Shaping a minibinder against an ASCH domain-containing protein

The starting design is a 67-residue minibinder with two helices and a C-terminal loop, set against an ASCH domain-containing protein.

Target: MDNASARNMWGDYLDNHLEDAFAEAPKAIHFCDNENDANECAKLVKKGIKRATSHSLLGLQYRKEPLPKIGDFSVVTDWEGKAQCIVKTTAVRIKPFFSIDKSYAELEGEGDKSLEYWKKVHWDYYERELEEFNRVPRDSMIIVCEEFEKVFERKK

Starting design: MSLSDLSEEEWNRLLLKAIVEIEDYLEQNRDPSDDSLEKIFQVYLQRLRDFARRSGRPLPAYFDADQ

The predicted pose of the binder on its target:
């Protein structure tokens, strides 16, 4: 576990979920690449509005990051690393960018939840991500669609 | 030429190449069947499995994502 706030929240979760006591400790994550978006996304997850996140497969492989796995736990933090809630991955699907549809954009829950908003924001994000690797986004780029549910947050 | 002789960096290049080839296929085939999508993903996963087997180590935890 890479930060104390996340480790403490994981401990609080486990206090009432002994069935997960042997689970690998979750990573602490924030969404997006800037403070305002990361904090907004964390709020959306806590409200149950944001229930998915999207990865470019090429980006994951360039950074040598693992594919998400059904049953994985993650501690969602704000930009400063303060734990906000715990989510558990419930589905992982691949789709080319051109196949992302309105229902998935609604599930990801960002902005006005429209497909148009989803495509613009994610294209711009992947453009920044892939520039480091001398790549550009395209309609056929493979998106790993990770769905999750919030399983814990502190009251108060 | 044996794949078992590849370094970790050479394996990573093959995995990246596999992804790019899949995206090239999808660029030309904009309405793939569900079976085609599964086959495309399995190419990538099989190369990850081959790398793990070559290293003589158990599959990494992330490889156990049952897609």
């Amino acid at each position: 576990m890479d930060n104390a706030s996340a480790r403490n929240m994981w401990g609080d979760y486990l206090d009432n979920h002994l069935e997960d006591a042997f689970a690998e400790a979750p990573k602490a994550i924030h969404f997006c690449d800037n403070e305002n978006d990361a904090n907004e996304c964390a709020k959306l997850v806590k409200k149950g509005i944001k229930r998915a996140t999207s990865h470019s497969l090429l980006g994951l492989q360039y950074r040598k990051e693992p594919l998400p796995k059904i049953g994985d736990f993650s501690v969602v933090t704000d930009w400063e690393g303060k734990a906000q809630c715990i989510v558990k991955t419930t589905a992982v699907r691949i789709k080319p960018f051109f196949s992302i549809d309105k229902s998935y954009a609604e599930l990801e829950g960002e902005g006005d939840k429209s497909l148009e908003y989803w495509k613009k924001v994610h294209w711009d994000y992947y453009e920044r991500e892939l520039e480091e690797f001398n790549r550009v986004p395209r309609d056929s780029m493979i998106i790993v669609c990770e769905e999750f549910e919030k399983v814990f947050e502190r009251k108060k | 030429m044996s794949l078992s002789d590849l370094s970790e960096e050479e394996w990573n290049r093959l995995l990246l190449k596999a992804i790019v080839e899949i995206e090239d296929y999808l660029e030309q085939n904009r309405d793939p069947s569900d079976d085609s999508l599964e086959k495309i993903f399995q190419v990538y996963l099989q190369r990850l499995r081959d790398f793990a087997r070559r290293s003589g180590r158990p599959l990494p935890a992330y490889f156990d994502a049952d897609q």

The binder's first helix does most of the touching. Its L15, L16 and I19 lie along the target helix bearing L57, L58 and Q61, while its E23 and D24 form salt bridges with R138 in a target loop. From the second helix, F41 rests on the target's strand residue I94 and Y44 hydrogen-bonds to the target's Q61.

Every structure and outcome here is computed, and no binding has been measured. Each step mutates the binder and is compared with the working design, the best one so far.

1. Is L16I/R30K/Y44S predicted to give a stronger binder, a weaker one, or no change? A stronger one. The pose shifts, and I16 in the first helix keeps the target's Q61 while trading its Y62 for L57 and L67. Binder I19 gains the target's I94 and I142. K30 and S44 give up a salt bridge and a hydrogen bond, respectively, so better hydrophobic packing may outweigh the polar losses, though no mutation is tested alone. All three enter the working design.

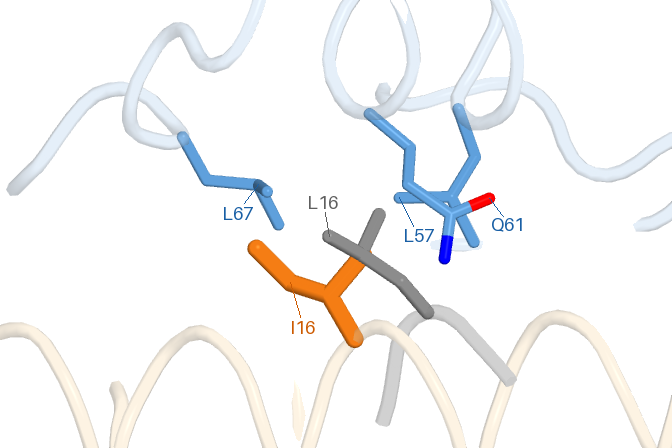
L16I near target L57, Q61 and L67, with the old binder laid onto the new pose, the old side chain gray, the new one orange and target residues blue. Each close-up shows one of several predicted models, with close polar atoms joined by dashes; only those that persist from model to model count as bonds in the text.

2. Tighter or looser predicted binding after P32A/Y62V? Tighter. Loop position 32 has no lasting target contact either way. In the C-terminal loop, V62 keeps the tyrosine's contacts with target L67, V92 and R93 and adds a backbone-to-backbone hydrogen bond with I94. Valine favors an extended backbone, which may help the loop pair with this strand. Both mutations are carried forward.

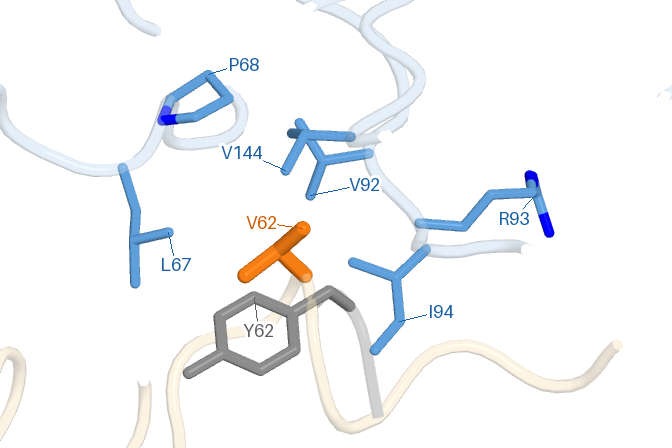
Y62V beside target L67, V92, R93 and I94.

3. Should W11F/V20E/D50S be avoided? Yes, predicted binding drops sharply. In the first helix, V20 lies against target L57 and L58; glutamate leaves L57 and reaches Y62 and R135 with polar bonds. The pose shifts, and binder I16 and I19 lose hydrophobic partners. Positions 11 and 50 stay off the target, but could matter through the binder's fold.

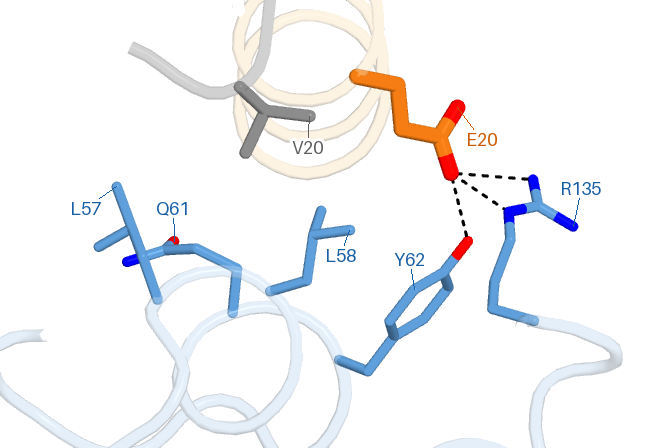
V20E among target L57, L58, Y62 and R135.

4. Does F41L/A61Q/F63Y improve predicted recognition of the target? No, it worsens greatly, and no reliable pose emerges. In the working design, F41 covers target I94, K95, P96 and I142, loop residue F63 lies on L67 and I94, and A61 only grazes the target. Altering both phenylalanines may disturb the packing around I94, but there are no new contacts to check.

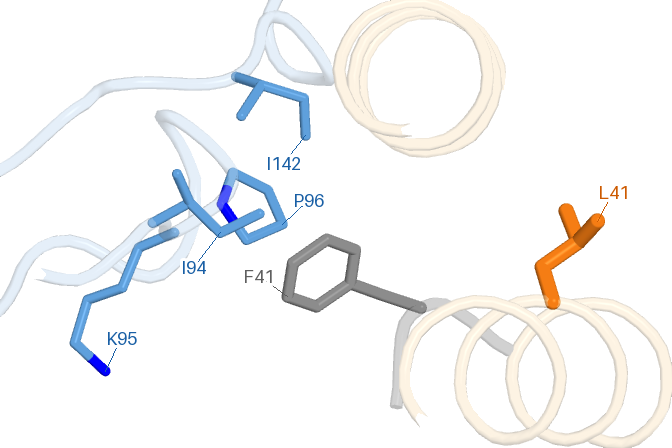
F41L, with the variant laid onto the earlier pose, near target I94, K95, P96 and I142.

5. Stronger, weaker or unchanged: what is the prediction for V20E/A61Q? Essentially unchanged, so the working design stays. E20 again swaps target L57 for polar bonds to Y62 and R135. The binder's new Q61 reaches target K69, I70 and V92 and hydrogen-bonds to the I70 backbone. These gains may offset lost packing, or step 3 may have suffered mainly from its other mutations.

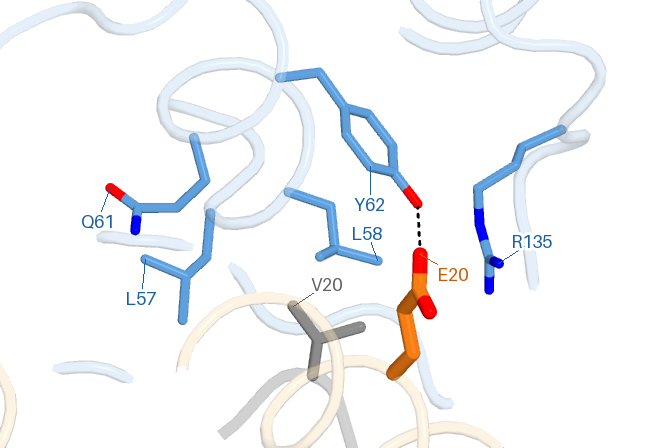
V20E beside target L57, L58, Y62 and R135.

6. Is binding expected to tighten or loosen with L26N/F41W? It loosens considerably. L26 in the first helix touches target P96 and S140, while the polar asparagine holds neither. W41 keeps target I94, P96 and I142 but loses K95, and binder E23 loses its bond to the I142 backbone. Lost nonpolar cover on P96 and an oversized ring are both plausible causes.

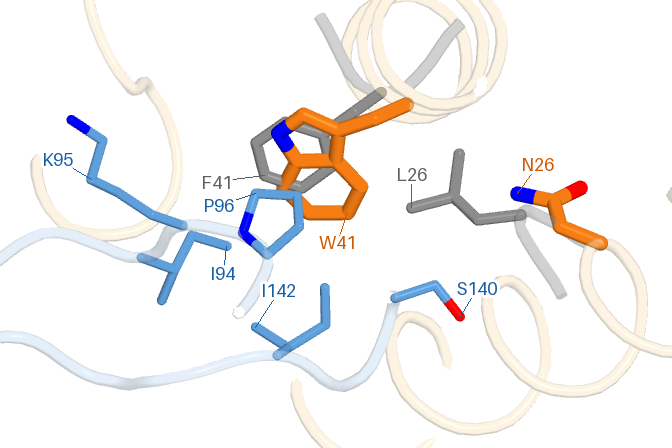
F41W and L26N near target I94, K95, P96, S140 and I142.

7. Is L37F/F41Y/D66G a combination to avoid? Yes, modelled binding falls steeply. In the second helix, position 37 moves from target F98 to P96, and Y41 keeps only I94 of the phenylalanine's partners. The added hydroxyl may suit this largely nonpolar patch poorly. G66 loses just a glancing contact with target R93, though it could also make the loop more flexible.

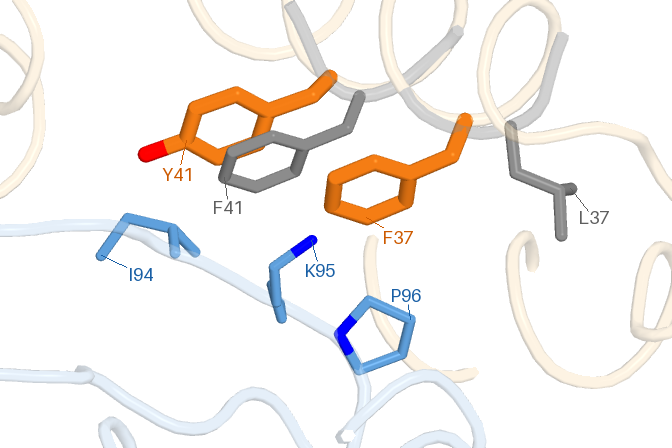
F41Y and L37F, with the old binder laid onto the new pose, near target I94, K95 and P96.

8. Does F41L/L45K confer better recognition? No, predicted recognition is much worse. The smaller L41 retains only target P96. One helical turn along, K45 still touches target I94, but brings a charge where leucine offered a purely nonpolar surface. Together they probably leave that strand poorly covered.

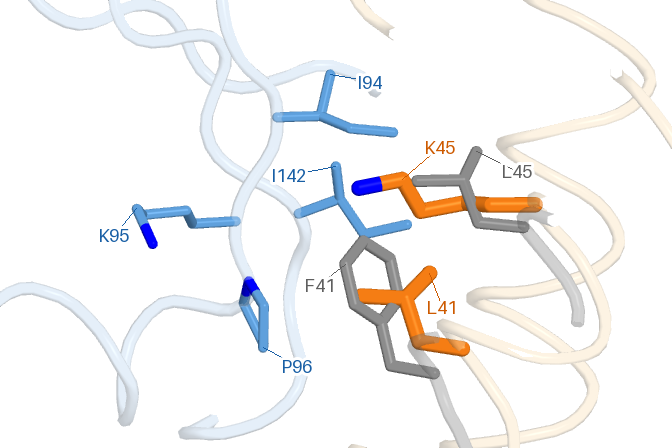
F41L and L45K beside target I94, K95, P96 and I142.

9. Does I16S/D34Y/L37V make a stronger binder, a weaker one, or neither? A far weaker one, by prediction. S16 hydrogen-bonds to target Q61 and touches Y62, but gives up L57 and L67. In the second helix, Y34 loses the aspartate's contact with target F98, which V37 keeps. The pose shifts and binder I19 leaves I94 and I142, suggesting that a small polar residue at 16 cannot hold the helix in place.

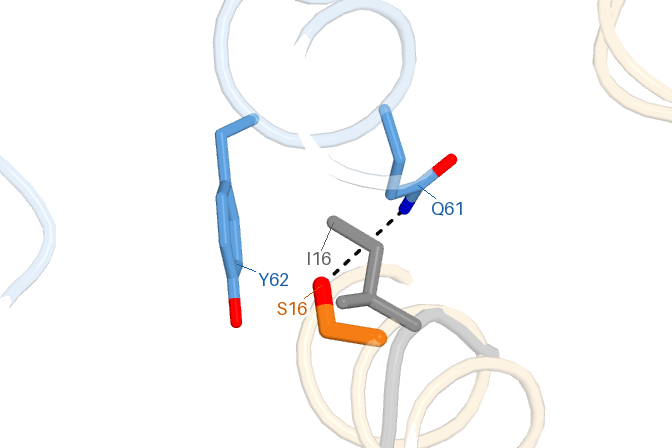
I16S, with the old binder laid onto the new pose, near target Q61 and Y62.

10. Tighter or looser after K17E/A61R? Much looser in the prediction. Position 17 in the first helix merely brushes target Q61 with either charge. R61 loses the alanine's slight contact with target I70 and V92, and neighboring V62 loses its backbone bond to I94. Arginine may unsettle the loop on a surface that already carries the target's positive K69 and R93.

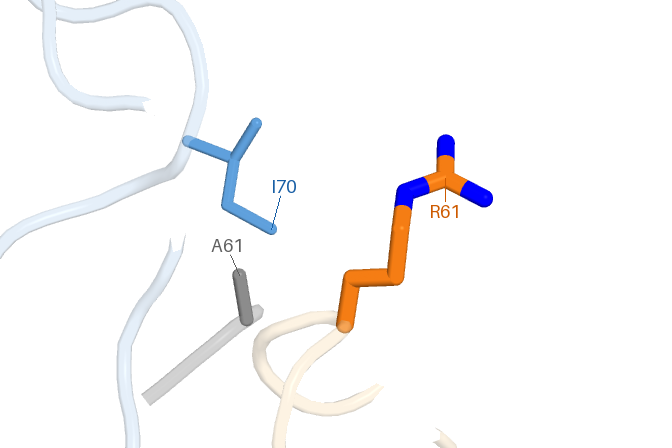
A61R, with the old binder laid onto the new pose, near target I70.

11. Should E27R/E38D/F41L be avoided? Not necessarily; it is predicted to be about neutral, and the working design stays. R27 loses the glutamate's hydrogen bond to target S140 and sits near the like-charged R138, while the shorter D38 no longer reaches S99. In a shifted pose, L41 holds target I94 and I142, unlike in step 8. Leucine can evidently serve here, although the contacts do not explain why these losses cost so little.

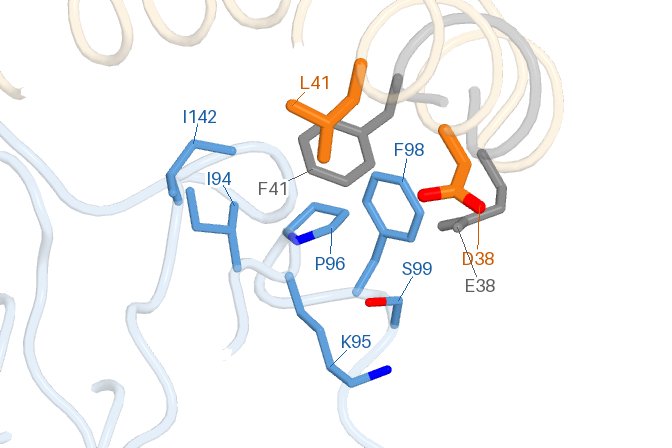
F41L and E38D near target I94, P96, F98, S99 and I142.

12. Does I16Y/F63I/Q67W improve recognition? No, computed recognition worsens markedly. Y16 keeps the isoleucine's partners and adds target L60 and backbone hydrogen bonds to E65 and L67. But I63 comes away from target L67 and I94, and W67 loses the glutamine's bond to the I94 backbone. Losses in the binder's loop seem to outweigh the richer helix contacts.

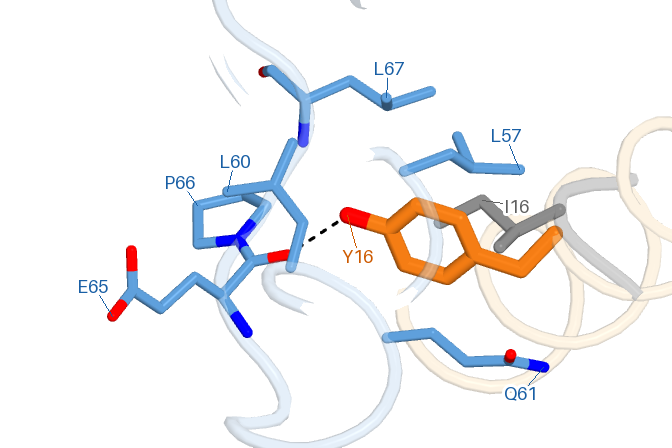
I16Y among target L57, L60, Q61, E65 and L67.

13. Where does E38K/F63L/D66E fall: stronger, weaker or unchanged? Its predicted binding is far weaker. The pose shifts, and none of the new side chains keeps a stable hold on the target. Step 11 tolerates losing the bond from position 38 to target S99, so suspicion falls on L63 leaving L67 and I94, although the charge reversal at 38 may contribute.

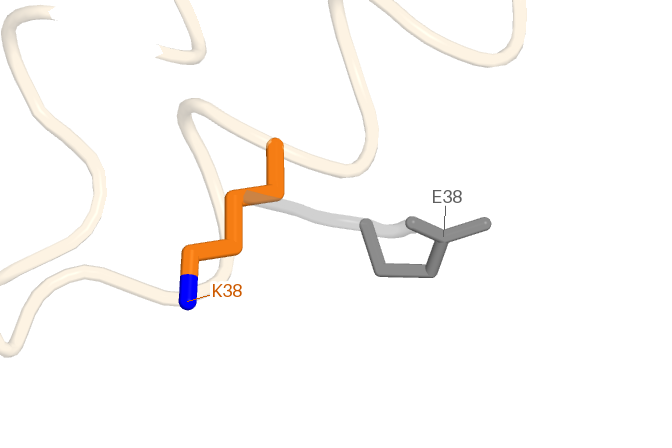
E38K, with the old binder laid onto the new pose and no target residue near enough to draw.

14. Tighter or looser modelled binding after E23Y/D24I/L37Y? Looser by a wide margin. Y23 still lies on target S140, M141 and I142, but the bond to the I142 backbone goes, as do the salt bridges from both 23 and 24 to R138. Y37 adds target P96 and S140, and binder E27 takes up R138. These gains apparently cannot replace the original acidic pair.

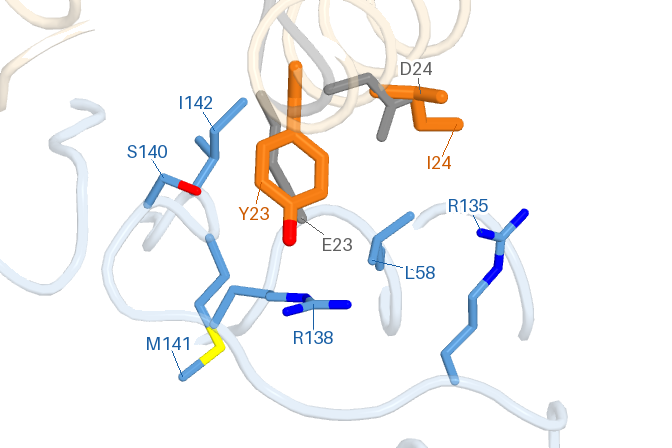
E23Y and D24I near target L58, R135, R138, S140, M141 and I142.

15. Is D34P/L37I/A61Q best avoided? Yes, predicted binding drops. P34 loses target F98, I37 keeps it, and the binder's Q61 again bonds to the I70 backbone. Binder I16 also slips off target L57 and L67. Since A61Q appears in the neutral step 5, the second-helix mutations are likelier causes, with proline perhaps altering how that helix begins.

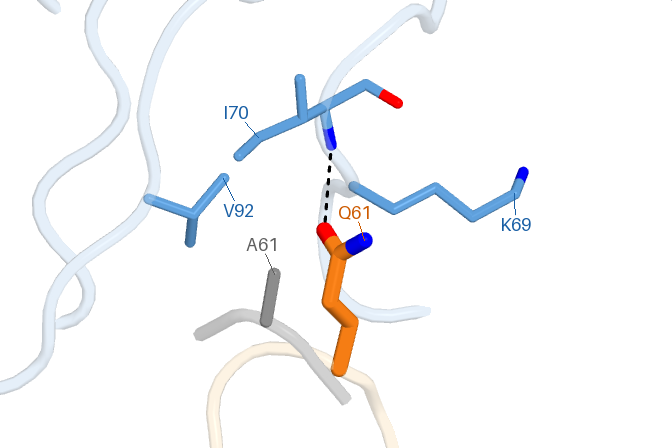
A61Q beside target K69, I70 and V92.

16. Is recognition expected to improve with D24W/A61R? No, it deteriorates badly. Tryptophan at 24 cannot form the aspartate's salt bridge to target R138 and finds no other lasting partner, and binder E23 loses its bridge too. R61 only skims target V92. Lost charge pairing is a plausible cause, though A61R also accompanies the drop in step 10.

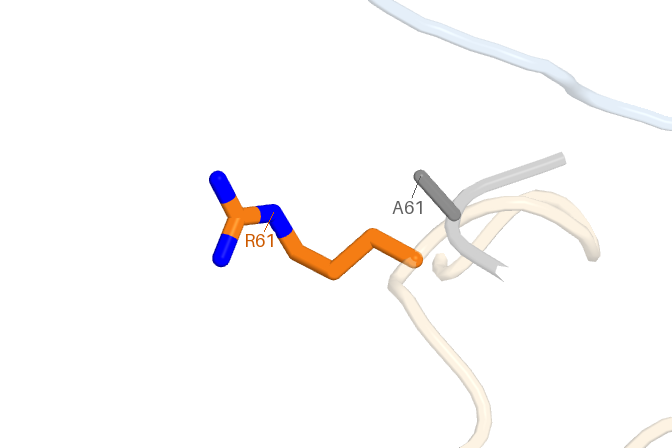
A61R, with the old binder laid onto the new pose and no target residue within drawing range.

17. Is E23I/V62E predicted to strengthen binding, weaken it, or leave it alone? It weakens it greatly, leaving no trustworthy pose. Isoleucine cannot reproduce E23's bonds to target R138 and the I142 backbone, and glutamate puts a charge where V62 meets target L67 and V92. Either could be responsible.

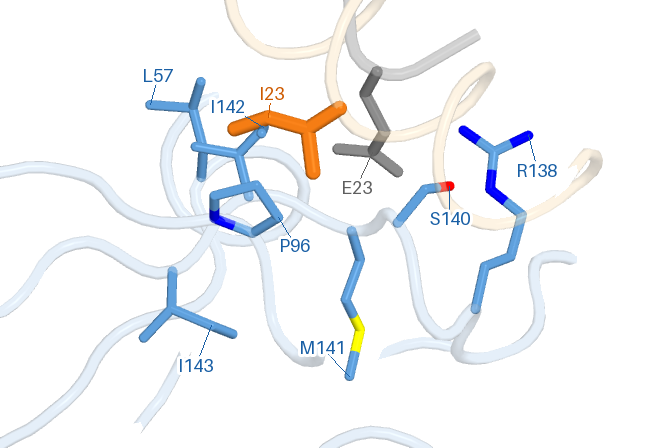
E23I, with the variant laid onto the earlier pose, near target R138, S140, M141 and I142.

18. Tighter or looser predicted binding after E38R/L45I/Q67A? Looser. R38 lies against target F98 and S99 in place of the glutamate's hydrogen bond, and I45 keeps I94. A67 loses the bond to the target's I94 backbone, while binder P60 and V62 shed contacts too. A less secure C-terminal loop may account for the drop.

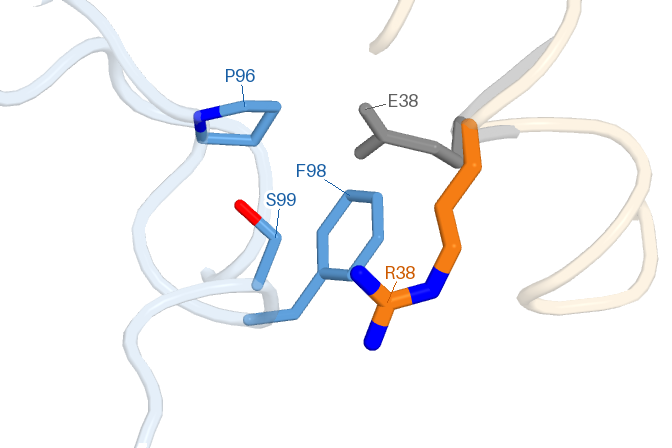
E38R near target P96, F98 and S99.

The best design overall is the one from step 2, carrying L16I/R30K/P32A/Y44S/Y62V. It is predicted to bind far better than the start, with a confidently modelled interface.

Final design: MSLSDLSEEEWNRLLIKAIVEIEDYLEQNKDASDDSLEKIFQVSLQRLRDFARRSGRPLPAVFDADQ

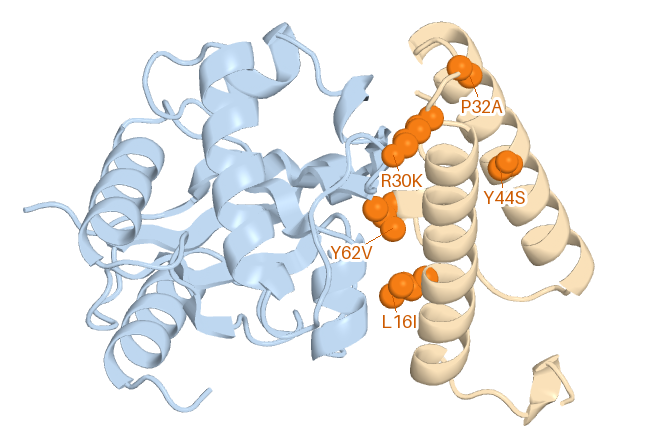
The whole final complex, with the target pale blue, the binder pale orange and side chains that differ from the start as orange spheres.

The predictions favor a binder that covers the target's hydrophobic surface around L57, L67, I94 and I142. Aliphatic side chains at binder positions 16, 19 and 45 suit it, along with phenylalanine at 41, where leucine is tolerated in only one combination. Leucines at 26 and 37 extend the cover to target P96 and F98. In the binder's loop, the favored set is V62 pairing with the I94 backbone, F63 lying on L67 and I94, and Q67 adding a hydrogen bond. At the polar edge, acidic residues at 23 and 24 meet target R138, with E23 also bonding to the I142 backbone.

Because mutations come in groups, the cautions are inferences. The predictions disfavor replacing that acidic pair or F63, placing small polar residues at 16 or 26, enlarging F41, and introducing charge at 45, 61 or 62. Positions 20 and 27 appear more forgiving, and extra contacts in one place do not reliably repay the loss of these anchors.